# Designing a minibinder for a YlbF family regulator

The target is a YlbF family regulator from Halobacteria, possibly a single domain of it.

Target sequence: MSESVSEAPAVEASLQAFIETLRDSETYQQFVDASEQLEADEEAQSLLETYQEKQQELQRDEFDSSVMSELQELQTELSNNETIQQHRAAQEELVALLEQTNDVISEQIRREFAQSSGGGCC

Starting minibinder sequence: QDTRKKLAEPFIKAAKKLFKEIKKAARKSEDWDELYRNIGDLITNAILDLIEKDGGGNSPTMRVVKMLAKFIFKIIKNIADIYPDKK

In silico complex, binder last:
Amino acid sequence: MSESVSEAPAVEASLQAFIETLRDSETYQQFVDASEQLEADEEAQSLLETYQEKQQELQRDEFDSSVMSELQELQTELSNNETIQQHRAAQEELVALLEQTNDVISEQIRREFAQSSGGGCC
Amino acid sequence: QDTRKKLAEPFIKAAKKLFKEIKKAARKSEDWDELYRNIGDLITNAILDLIEKDGGGNSPTMRVVKMLAKFIFKIIKNIADIYPDKK
Repeated sequence: MSESVSEAPAVEASLQAFIETLRDSETYQQFVDASEQLEADEEAQSLLETYQEKQQELQRDEFDSSVMSELQELQTELSNNETIQQHRAAQEELVALLEQTNDVISEQIRREFAQSSGGGCC
Repeated sequence: QDTRKKLAEPFIKAAKKLFKEIKKAARKSEDWDELYRNIGDLITNAILDLIEKDGGGNSPTMRVVKMLAKFIFKIIKNIADIYPDKK
């Protein structure tokens, strides 16, 4: 019957359900929407590209005060661009949701470990 | 605060089910290296599906992918700590 029967089908179904729950969530959908808006926003894309080019320039000319001043101006422009900031906010919300879920599961696992080991763990 | 906990409830429920299924597979497994490889392949495929369907491999999507992978492998590691005799 089962000598080394794979439990992969049950784990796969549970993983797929978890991924589908993520995809259906408002938090994830807002991240996808913000990502699409960012990709379609030519001004935001130009700012991001210019910022990355200046970062590369700084890596070649370490401590160039002119490059540092331009990066500071670009960081201000990035912070004022609504599309970039909405994408950043949506990403942080999604990360926070995943971290909260991780904390709950970790706590459940910790409780089960303490029960198994007879409690001596702090 | 309460709003974020309400939004997390479906995730927590699905994650608890995933934890239970991984735990069941671990209890029945005689070869933990095979278990890790099989789950790793499933995680990789599910994550690639997410990237393909939702906008490719841009940096923000890759950050989410990394968080998901860490989350699932943390579940696996913690289960191994519950059943140390299996290793």

All structures and binding outcomes described here are computational predictions, and none has been measured.

## The first helix and its surroundings

The first candidate has leucine in place of the binder's Ala15, which packs against the target's Phe18 and Ile105. Adding this mutation should make binding weaker than in the reference, meaning the best design so far, here the starting one. No reliable pose emerges, so the new contacts are unknown. The space between these hydrophobic neighbours may admit little more than a methyl group.

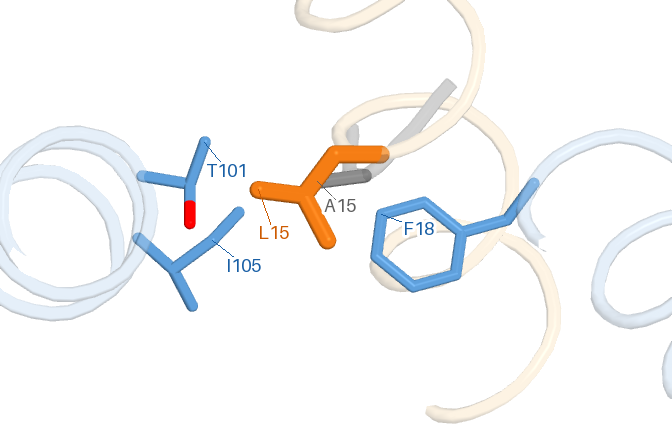
Leucine in place of the binder's Ala15 beside target Phe18, Thr101 and Ile105, with the old side chain gray, the new one orange and the target's residues blue. The close-ups each come from a single predicted structure, whose polar contacts are dashed; the text counts only contacts that most of the models share.

The next candidate combines glycine in place of Ala14 with glutamine in place of Glu21. The alanine rests on the target's Phe18, and the glutamate on its Ala10, Val11 and Ser14. With both introduced, the predicted affinity holds steady, and the reference is retained. Gly14 only grazes the target's Phe18, while Gln21 keeps the glutamate's partners. Glutamine is similar in shape but neutral, which suggests that the charge here is dispensable.

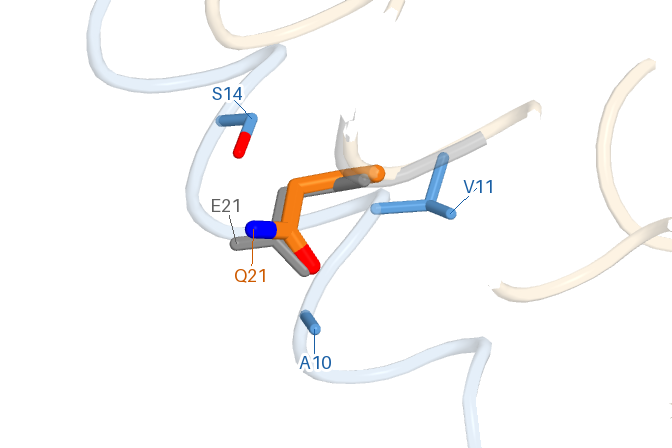
Glutamine in place of the binder's Glu21, with target Ala10, Val11 and Ser14.

Valine in place of Glu30 is then paired with histidine in place of Asn38. The former lies in a binder loop with no stable target contact, and the latter, in the second helix, brushes the target's Ser6. Checked in silico, the pair looks neutral and is not kept. Val30 stays clear of the target, and His38 packs on its Ala8, a contact probably too peripheral to matter.

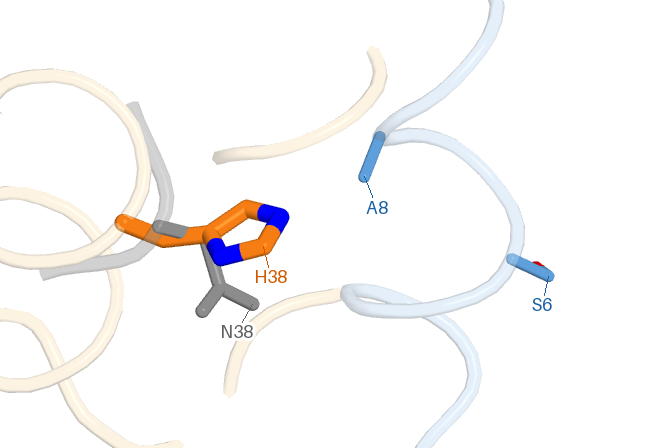
Histidine in place of the binder's Asn38, with target Ser6 and Ala8.

Another candidate has arginine in place of Lys16, which lies against the target's Ile105 and Gln108. This leaves the binder's predicted hold as it was, and lysine stays. Arginine forms a hydrogen bond to the target's Gln108 but gives up the packing on Ile105, and the two changes may cancel.

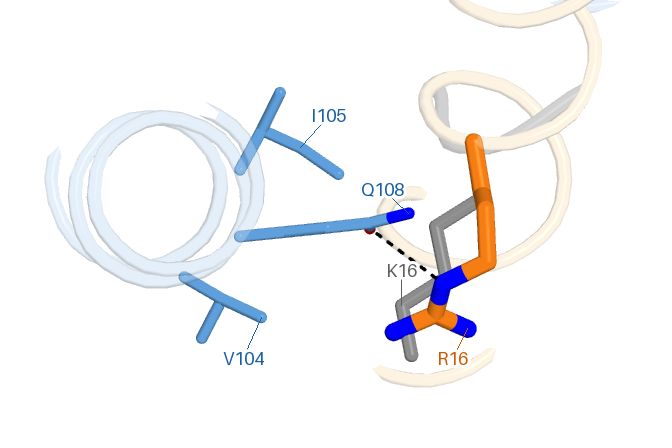
Arginine in place of the binder's Lys16, with target Val104, Ile105 and Gln108.

Glycine in place of Glu21 removes the side chain that covers the target's Ala10, Val11 and Ser14. This form is predicted to perform worse than the reference and yields no trustworthy pose. Since glutamine is tolerated here, the likely cost is lost packing or glycine's tendency to destabilize a helix, rather than lost charge.

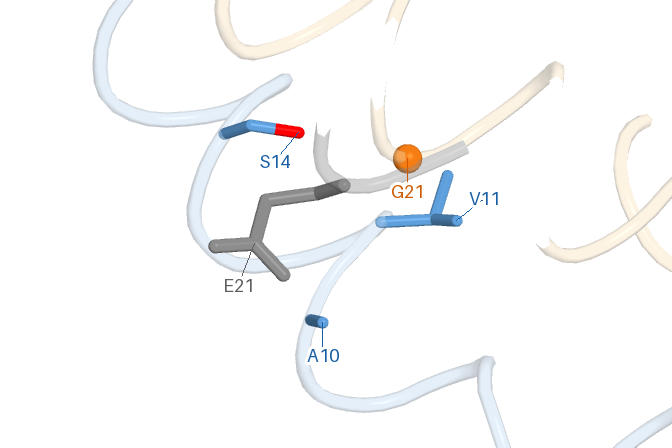
Glycine in place of the binder's Glu21, with target Ala10, Val11 and Ser14.

Lysine in place of Phe19 alters a binder residue that packs on the target's Gln108, Ile109 and Glu112. The mutation should make binding no different, and it is not adopted. Lys19 lies along the target's Ile105 and Ile109 and forms a salt bridge with Glu112. Its hydrocarbon stem and charged tip appear to compensate for the missing ring.

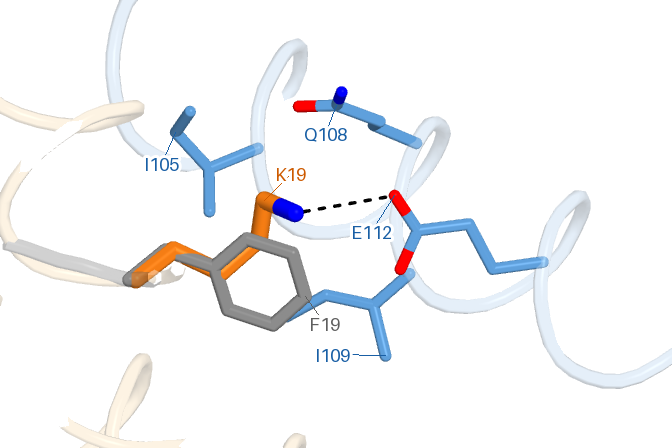
Lysine in place of the binder's Phe19, with target Ile105, Gln108, Ile109 and Glu112.

## Contacts across the three helices

In the binder's third helix, serine in place of Pro60 accompanies methionine in place of Ile75. The proline packs on the target's Phe31, and the isoleucine just reaches its Ile105. With these mutations the predicted affinity rises, and the candidate becomes the reference. Ser60 still meets the target's Phe31 and adds a hydrogen bond to His87, whereas Met75 makes no lasting contact. The hydroxyl group offers a plausible explanation, but neither mutation is tested alone.

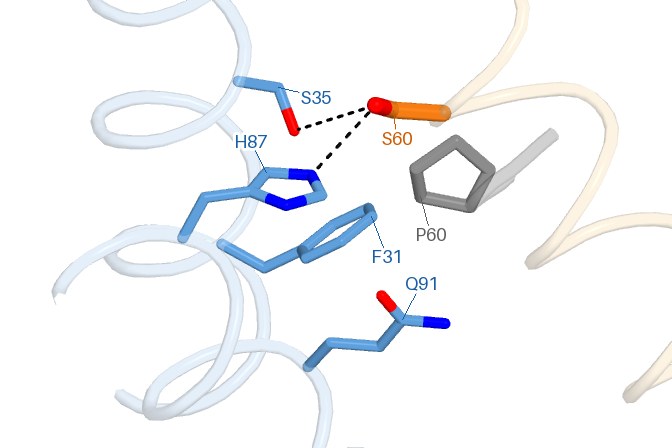
Serine in place of the binder's Pro60, with target Phe31, Ser35, His87 and Gln91.

The following candidate has tyrosine in place of Leu18 and glutamate in place of Asp49. The leucine sits against the target's Ser14, Leu15 and Phe18, while the aspartate has no steady partner on the target. In silico, this looks like a large downgrade, and no dependable pose is found. A bulky phenol ring might crowd the leucine's site, although a contribution from Glu49 cannot be excluded.

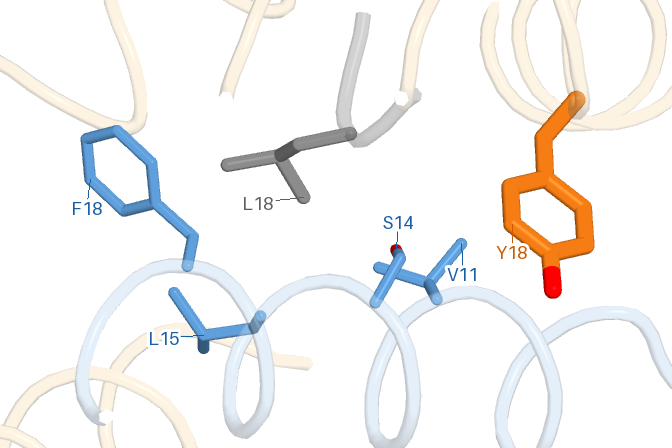
Tyrosine in place of the binder's Leu18, with the variant laid onto the earlier design's pose beside target Val11, Ser14, Leu15 and Phe18.

Methionine in place of Arg4 comes with histidine in place of Ile43. Both original residues touch the target only lightly, the arginine at Glu93 and Ala96 and the isoleucine at Leu15. The pair leaves the modelled hold looser than that of the reference. Met4 packs on the target's Gln100, and His43 remains at the margin of Leu15. A polar ring may suit this hydrophobic spot poorly, or the arginine's charge may be missed.

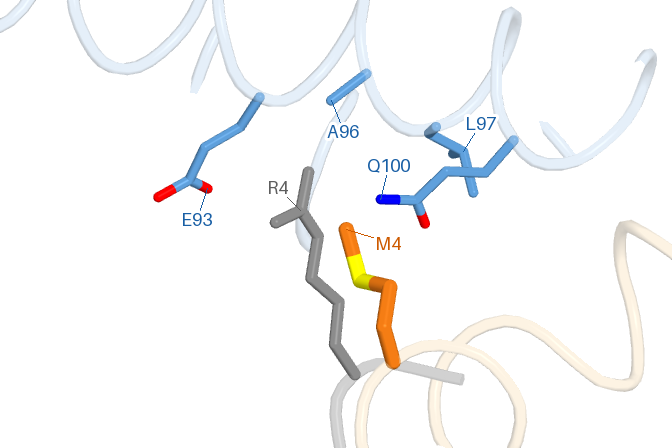
Methionine in place of the binder's Arg4, with target Glu93, Ala96, Leu97 and Gln100.

Arginine in place of Leu42 changes a second-helix residue that packs on the target's Val11 and Glu12. This form is predicted to outperform the reference and replaces it. Arg42 packs on the target's Ala8 and Glu12 and forms a salt bridge with the latter. Nearby, the binder's Ile22 and Ile39 gain contacts with the target's Val11 and Ala8, respectively. The gain probably comes from giving an acidic neighbour a complementary charge while preserving the packing around it.

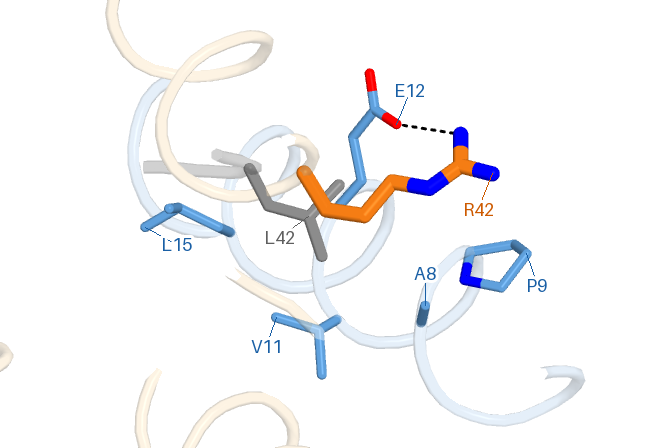
Arginine in place of the binder's Leu42, with target Ala8, Pro9, Val11, Glu12 and Leu15.

Next come serine in place of Ile43, which now packs on the target's Leu15, and proline in place of Lys74, which packs on its Asn102. Adding them should make binding much weaker, so the reference stands. Ser43 scarcely reaches its partner, and Pro74 has no stable contact. Serine offers little hydrophobic surface, and proline interrupts a helix's backbone hydrogen bonding, so either could be responsible.

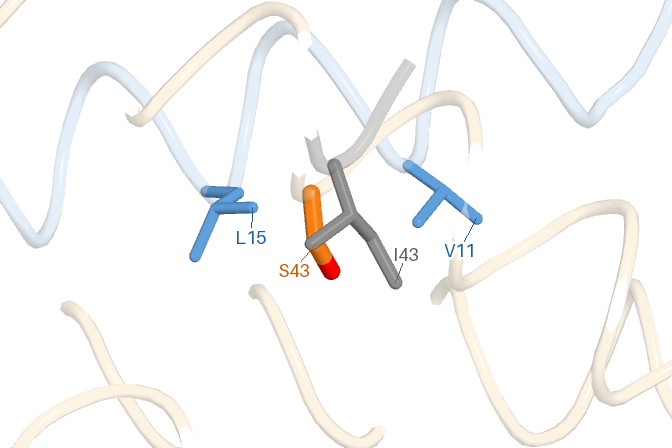
Serine in place of the binder's Ile43, with target Val11 and Leu15.

Phenylalanine in place of Leu68 enlarges a third-helix residue that rests on the target's Ile19. With it introduced, the predicted affinity falls sharply. The ring packs on the target's Phe18 and Leu98 instead, the binder shifts, and its Lys53 loses a salt bridge to the target's Glu20. The larger side chain seems to fit only by displacing the rest of the interface.

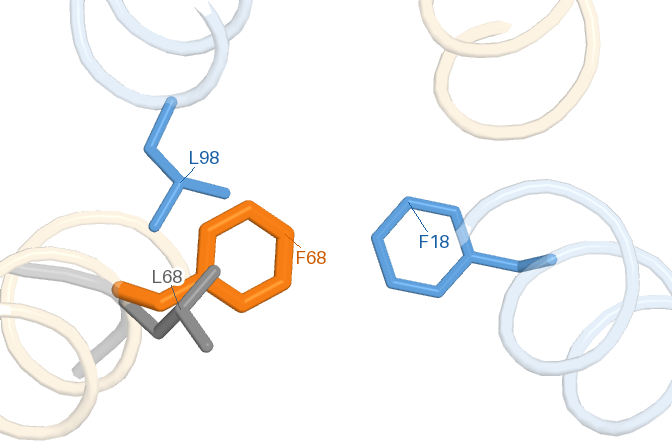
Phenylalanine in place of the binder's Leu68, with the old binder laid onto the new pose beside target Phe18 and Leu98.

A further candidate has methionine in place of Thr61 and tyrosine in place of Phe73, neither of which steadily contacts the target. In silico, the pair looks like an upgrade and becomes the new reference. Met61 lightly touches the target's Tyr28 and Phe31, and Tyr73 remains out of contact. The binder's Leu50 and Asp54 also gain packing on the target's Tyr28. Better coverage of this aromatic patch may explain the result, though the two mutations cannot be separated.

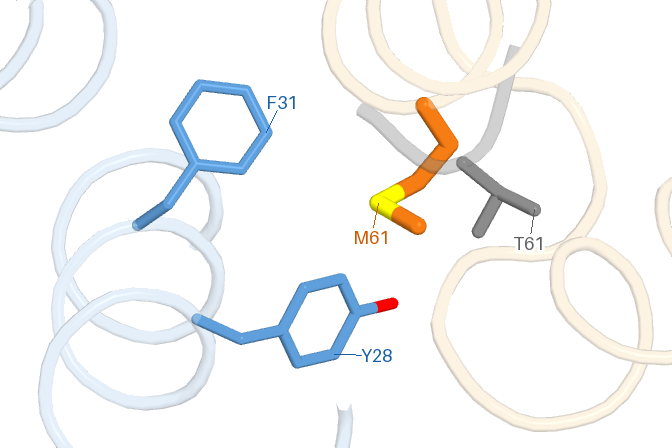
Methionine in place of the binder's Thr61, with target Tyr28 and Phe31.

Phenylalanine in place of Leu18 is then combined with lysine in place of Arg42. The leucine packs on the target's Ser14 and Leu15, and the arginine on its Ala8, Pro9 and Glu12, with a salt bridge to the last. The mutations leave the predicted hold far looser than that of the reference. The new ring keeps the leucine's partners and also reaches the target's Phe18. Lys42 retains the salt bridge but loses the target's Ala8 and Pro9. Crowding at position 18 would agree with the tyrosine candidate, but lysine's reduced packing could matter as well.

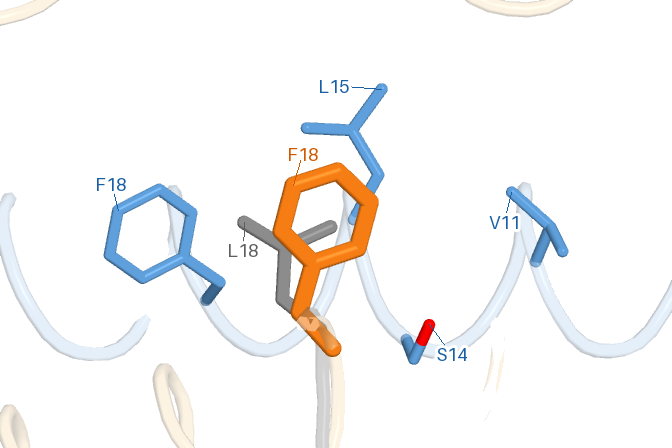
Phenylalanine in place of the binder's Leu18, with target Val11, Ser14, Leu15 and Phe18.

## The loops and other helix positions

Alanine in place of Lys86 affects the binder's tail, at a position with no steady target contact. This form is predicted to perform far worse than the reference. Ala86 is likewise out of contact, and although some distant packing rearranges, the contacts do not explain the loss.

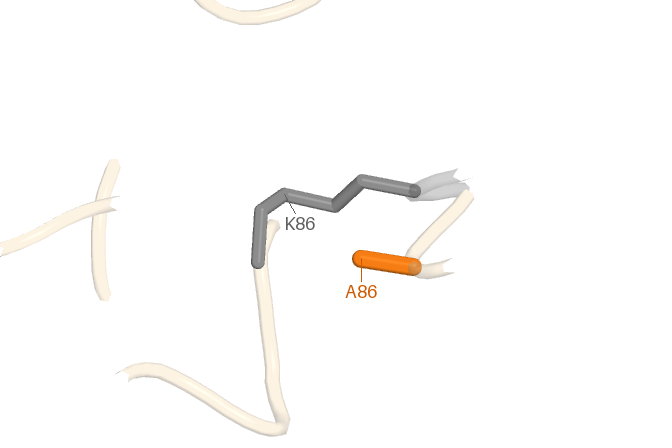
Alanine in place of the binder's Lys86, with the old binder laid onto the new pose and no target residue close enough to draw.

Serine in place of Asn58 changes a binder loop residue that grazes the target's Glu39. The mutation should make binding no different, and asparagine is retained. Ser58 has no persistent contact, suggesting that the original one contributes little.

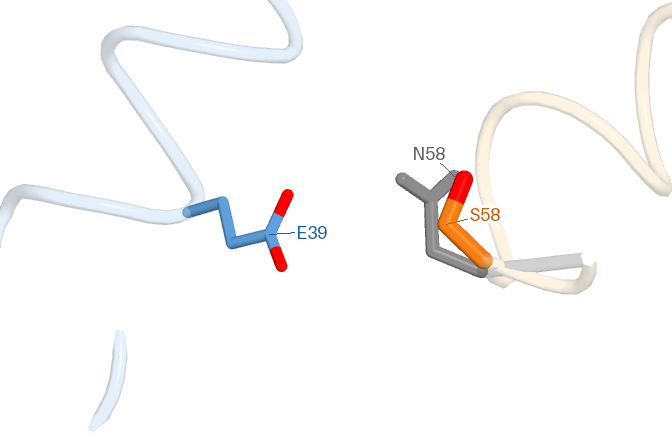
Serine in place of the binder's Asn58, with target Glu39.

Leucine in place of Ala15 recurs in the current reference, where the alanine packs on the target's Phe18. With it introduced, the predicted affinity drops steeply. This time a pose is available, and Leu15 of the binder touches the target's Phe18, Thr101, Val104 and Ile105. Meanwhile the binder's Ile12, Arg42 and Leu50 lose the target's Thr101, Pro9 and Tyr28, respectively. As before, leucine appears too large, making local contacts at the expense of the wider fit.

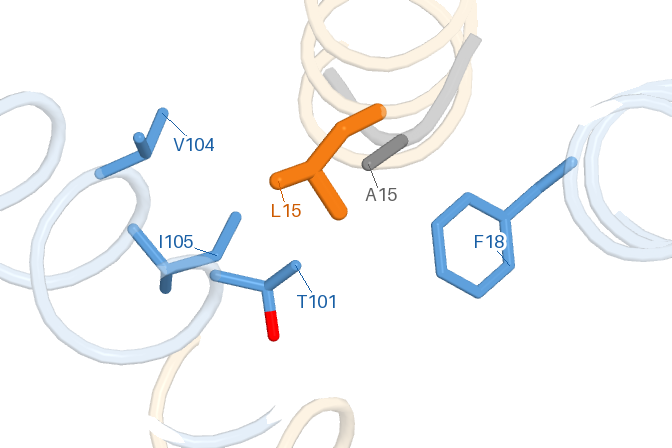
Leucine in place of the binder's Ala15, with target Phe18, Thr101, Val104 and Ile105.

Arginine in place of Asp41 is paired with serine in place of Asn58. The aspartate, in the second helix, has no stable target contact, and the asparagine skims the target's Glu39. In silico, the pair looks like a severe downgrade. Neither new residue engages the target, and the binder's Ile39 and Arg42 lose packing on the target's Ala8 and Pro9. Because the serine is neutral alone, Arg41 is the likely cause, perhaps through a positive charge placed directly beside Arg42.

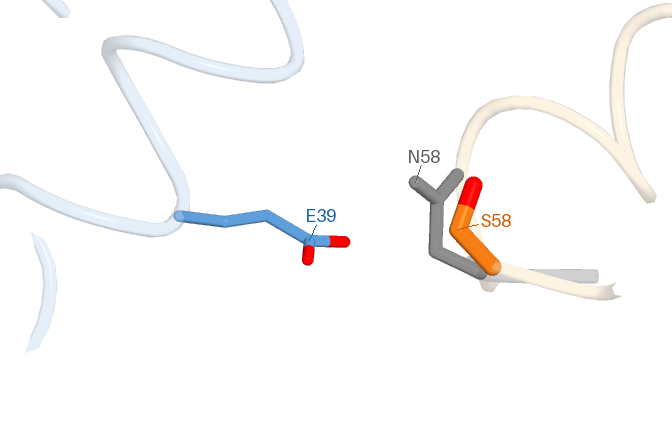
Serine in place of the binder's Asn58, with target Glu39.

Alanine in place of Asp85 changes another tail residue without a steady partner on the target. It leaves the modelled hold looser, and the reference is unchanged. Ala85 makes no contact either, and the scattered gains and losses elsewhere give no clear explanation.

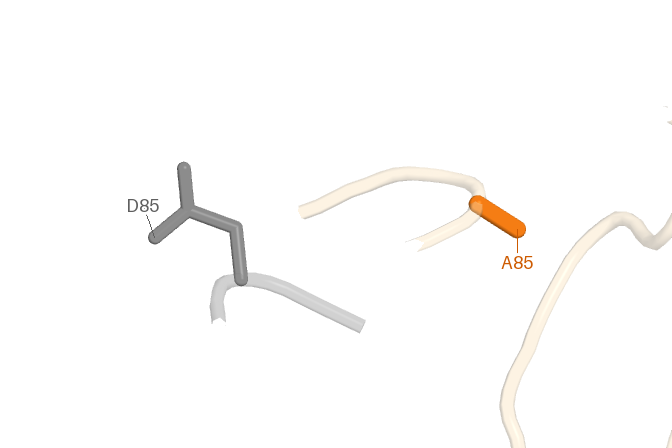
Alanine in place of the binder's Asp85, with the old binder laid onto the new pose and no target residue close enough to draw.

## The interface as a whole

The best design has arginine in place of Leu42, serine in place of Pro60, methionine in place of both Thr61 and Ile75, and tyrosine in place of Phe73. It is predicted to bind far better than the starting design, and its interface is modelled with confidence.

Final minibinder sequence: QDTRKKLAEPFIKAAKKLFKEIKKAARKSEDWDELYRNIGDRITNAILDLIEKDGGGNSSMMRVVKMLAKFIYKMIKNIADIYPDKK

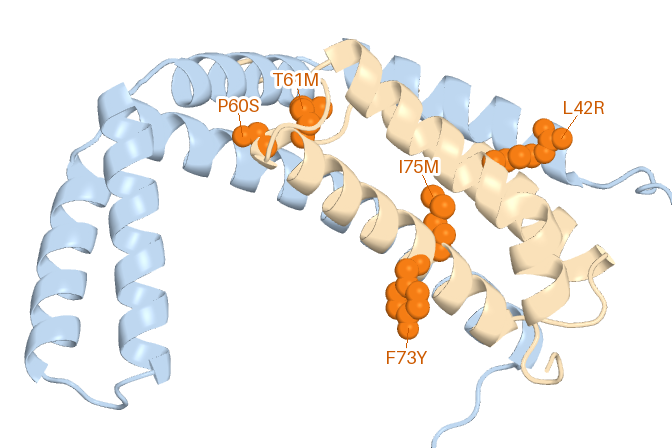
The whole final complex, with the target pale blue, the binder pale orange and the side chains that differ from the start shown as orange spheres.

The predictions favor a closely fitted hydrophobic centre. The binder's Phe11 and Phe71, neither of them varied, cover the target's Phe18 and Thr101, while its Leu18, Ile43, Ala46 and Ile72 surround the target's Leu15. Size matters here: alanine is favored over leucine at binder position 15, and leucine over phenylalanine at 68. Aliphatic residues also seem safest at 18 and 43, although that evidence comes only from paired mutations.

Around this centre, the predictions favor side chains that both pack and complement a polar neighbour. The clearest case is arginine at binder position 42, facing the target's Glu12. Serine at 60, near the target's His87, and methionine at 61, near its Tyr28 and Phe31, each belong to a favorable pair. Binder position 21 accepts glutamate or glutamine, 16 accepts lysine or arginine, and 19 accepts phenylalanine or lysine.

The predictions argue against extra bulk in the centre, glycine at binder position 21, and probably proline at 74 and arginine at 41. They also favor keeping the binder's Asp85 and Lys86, even though neither steadily touches the target.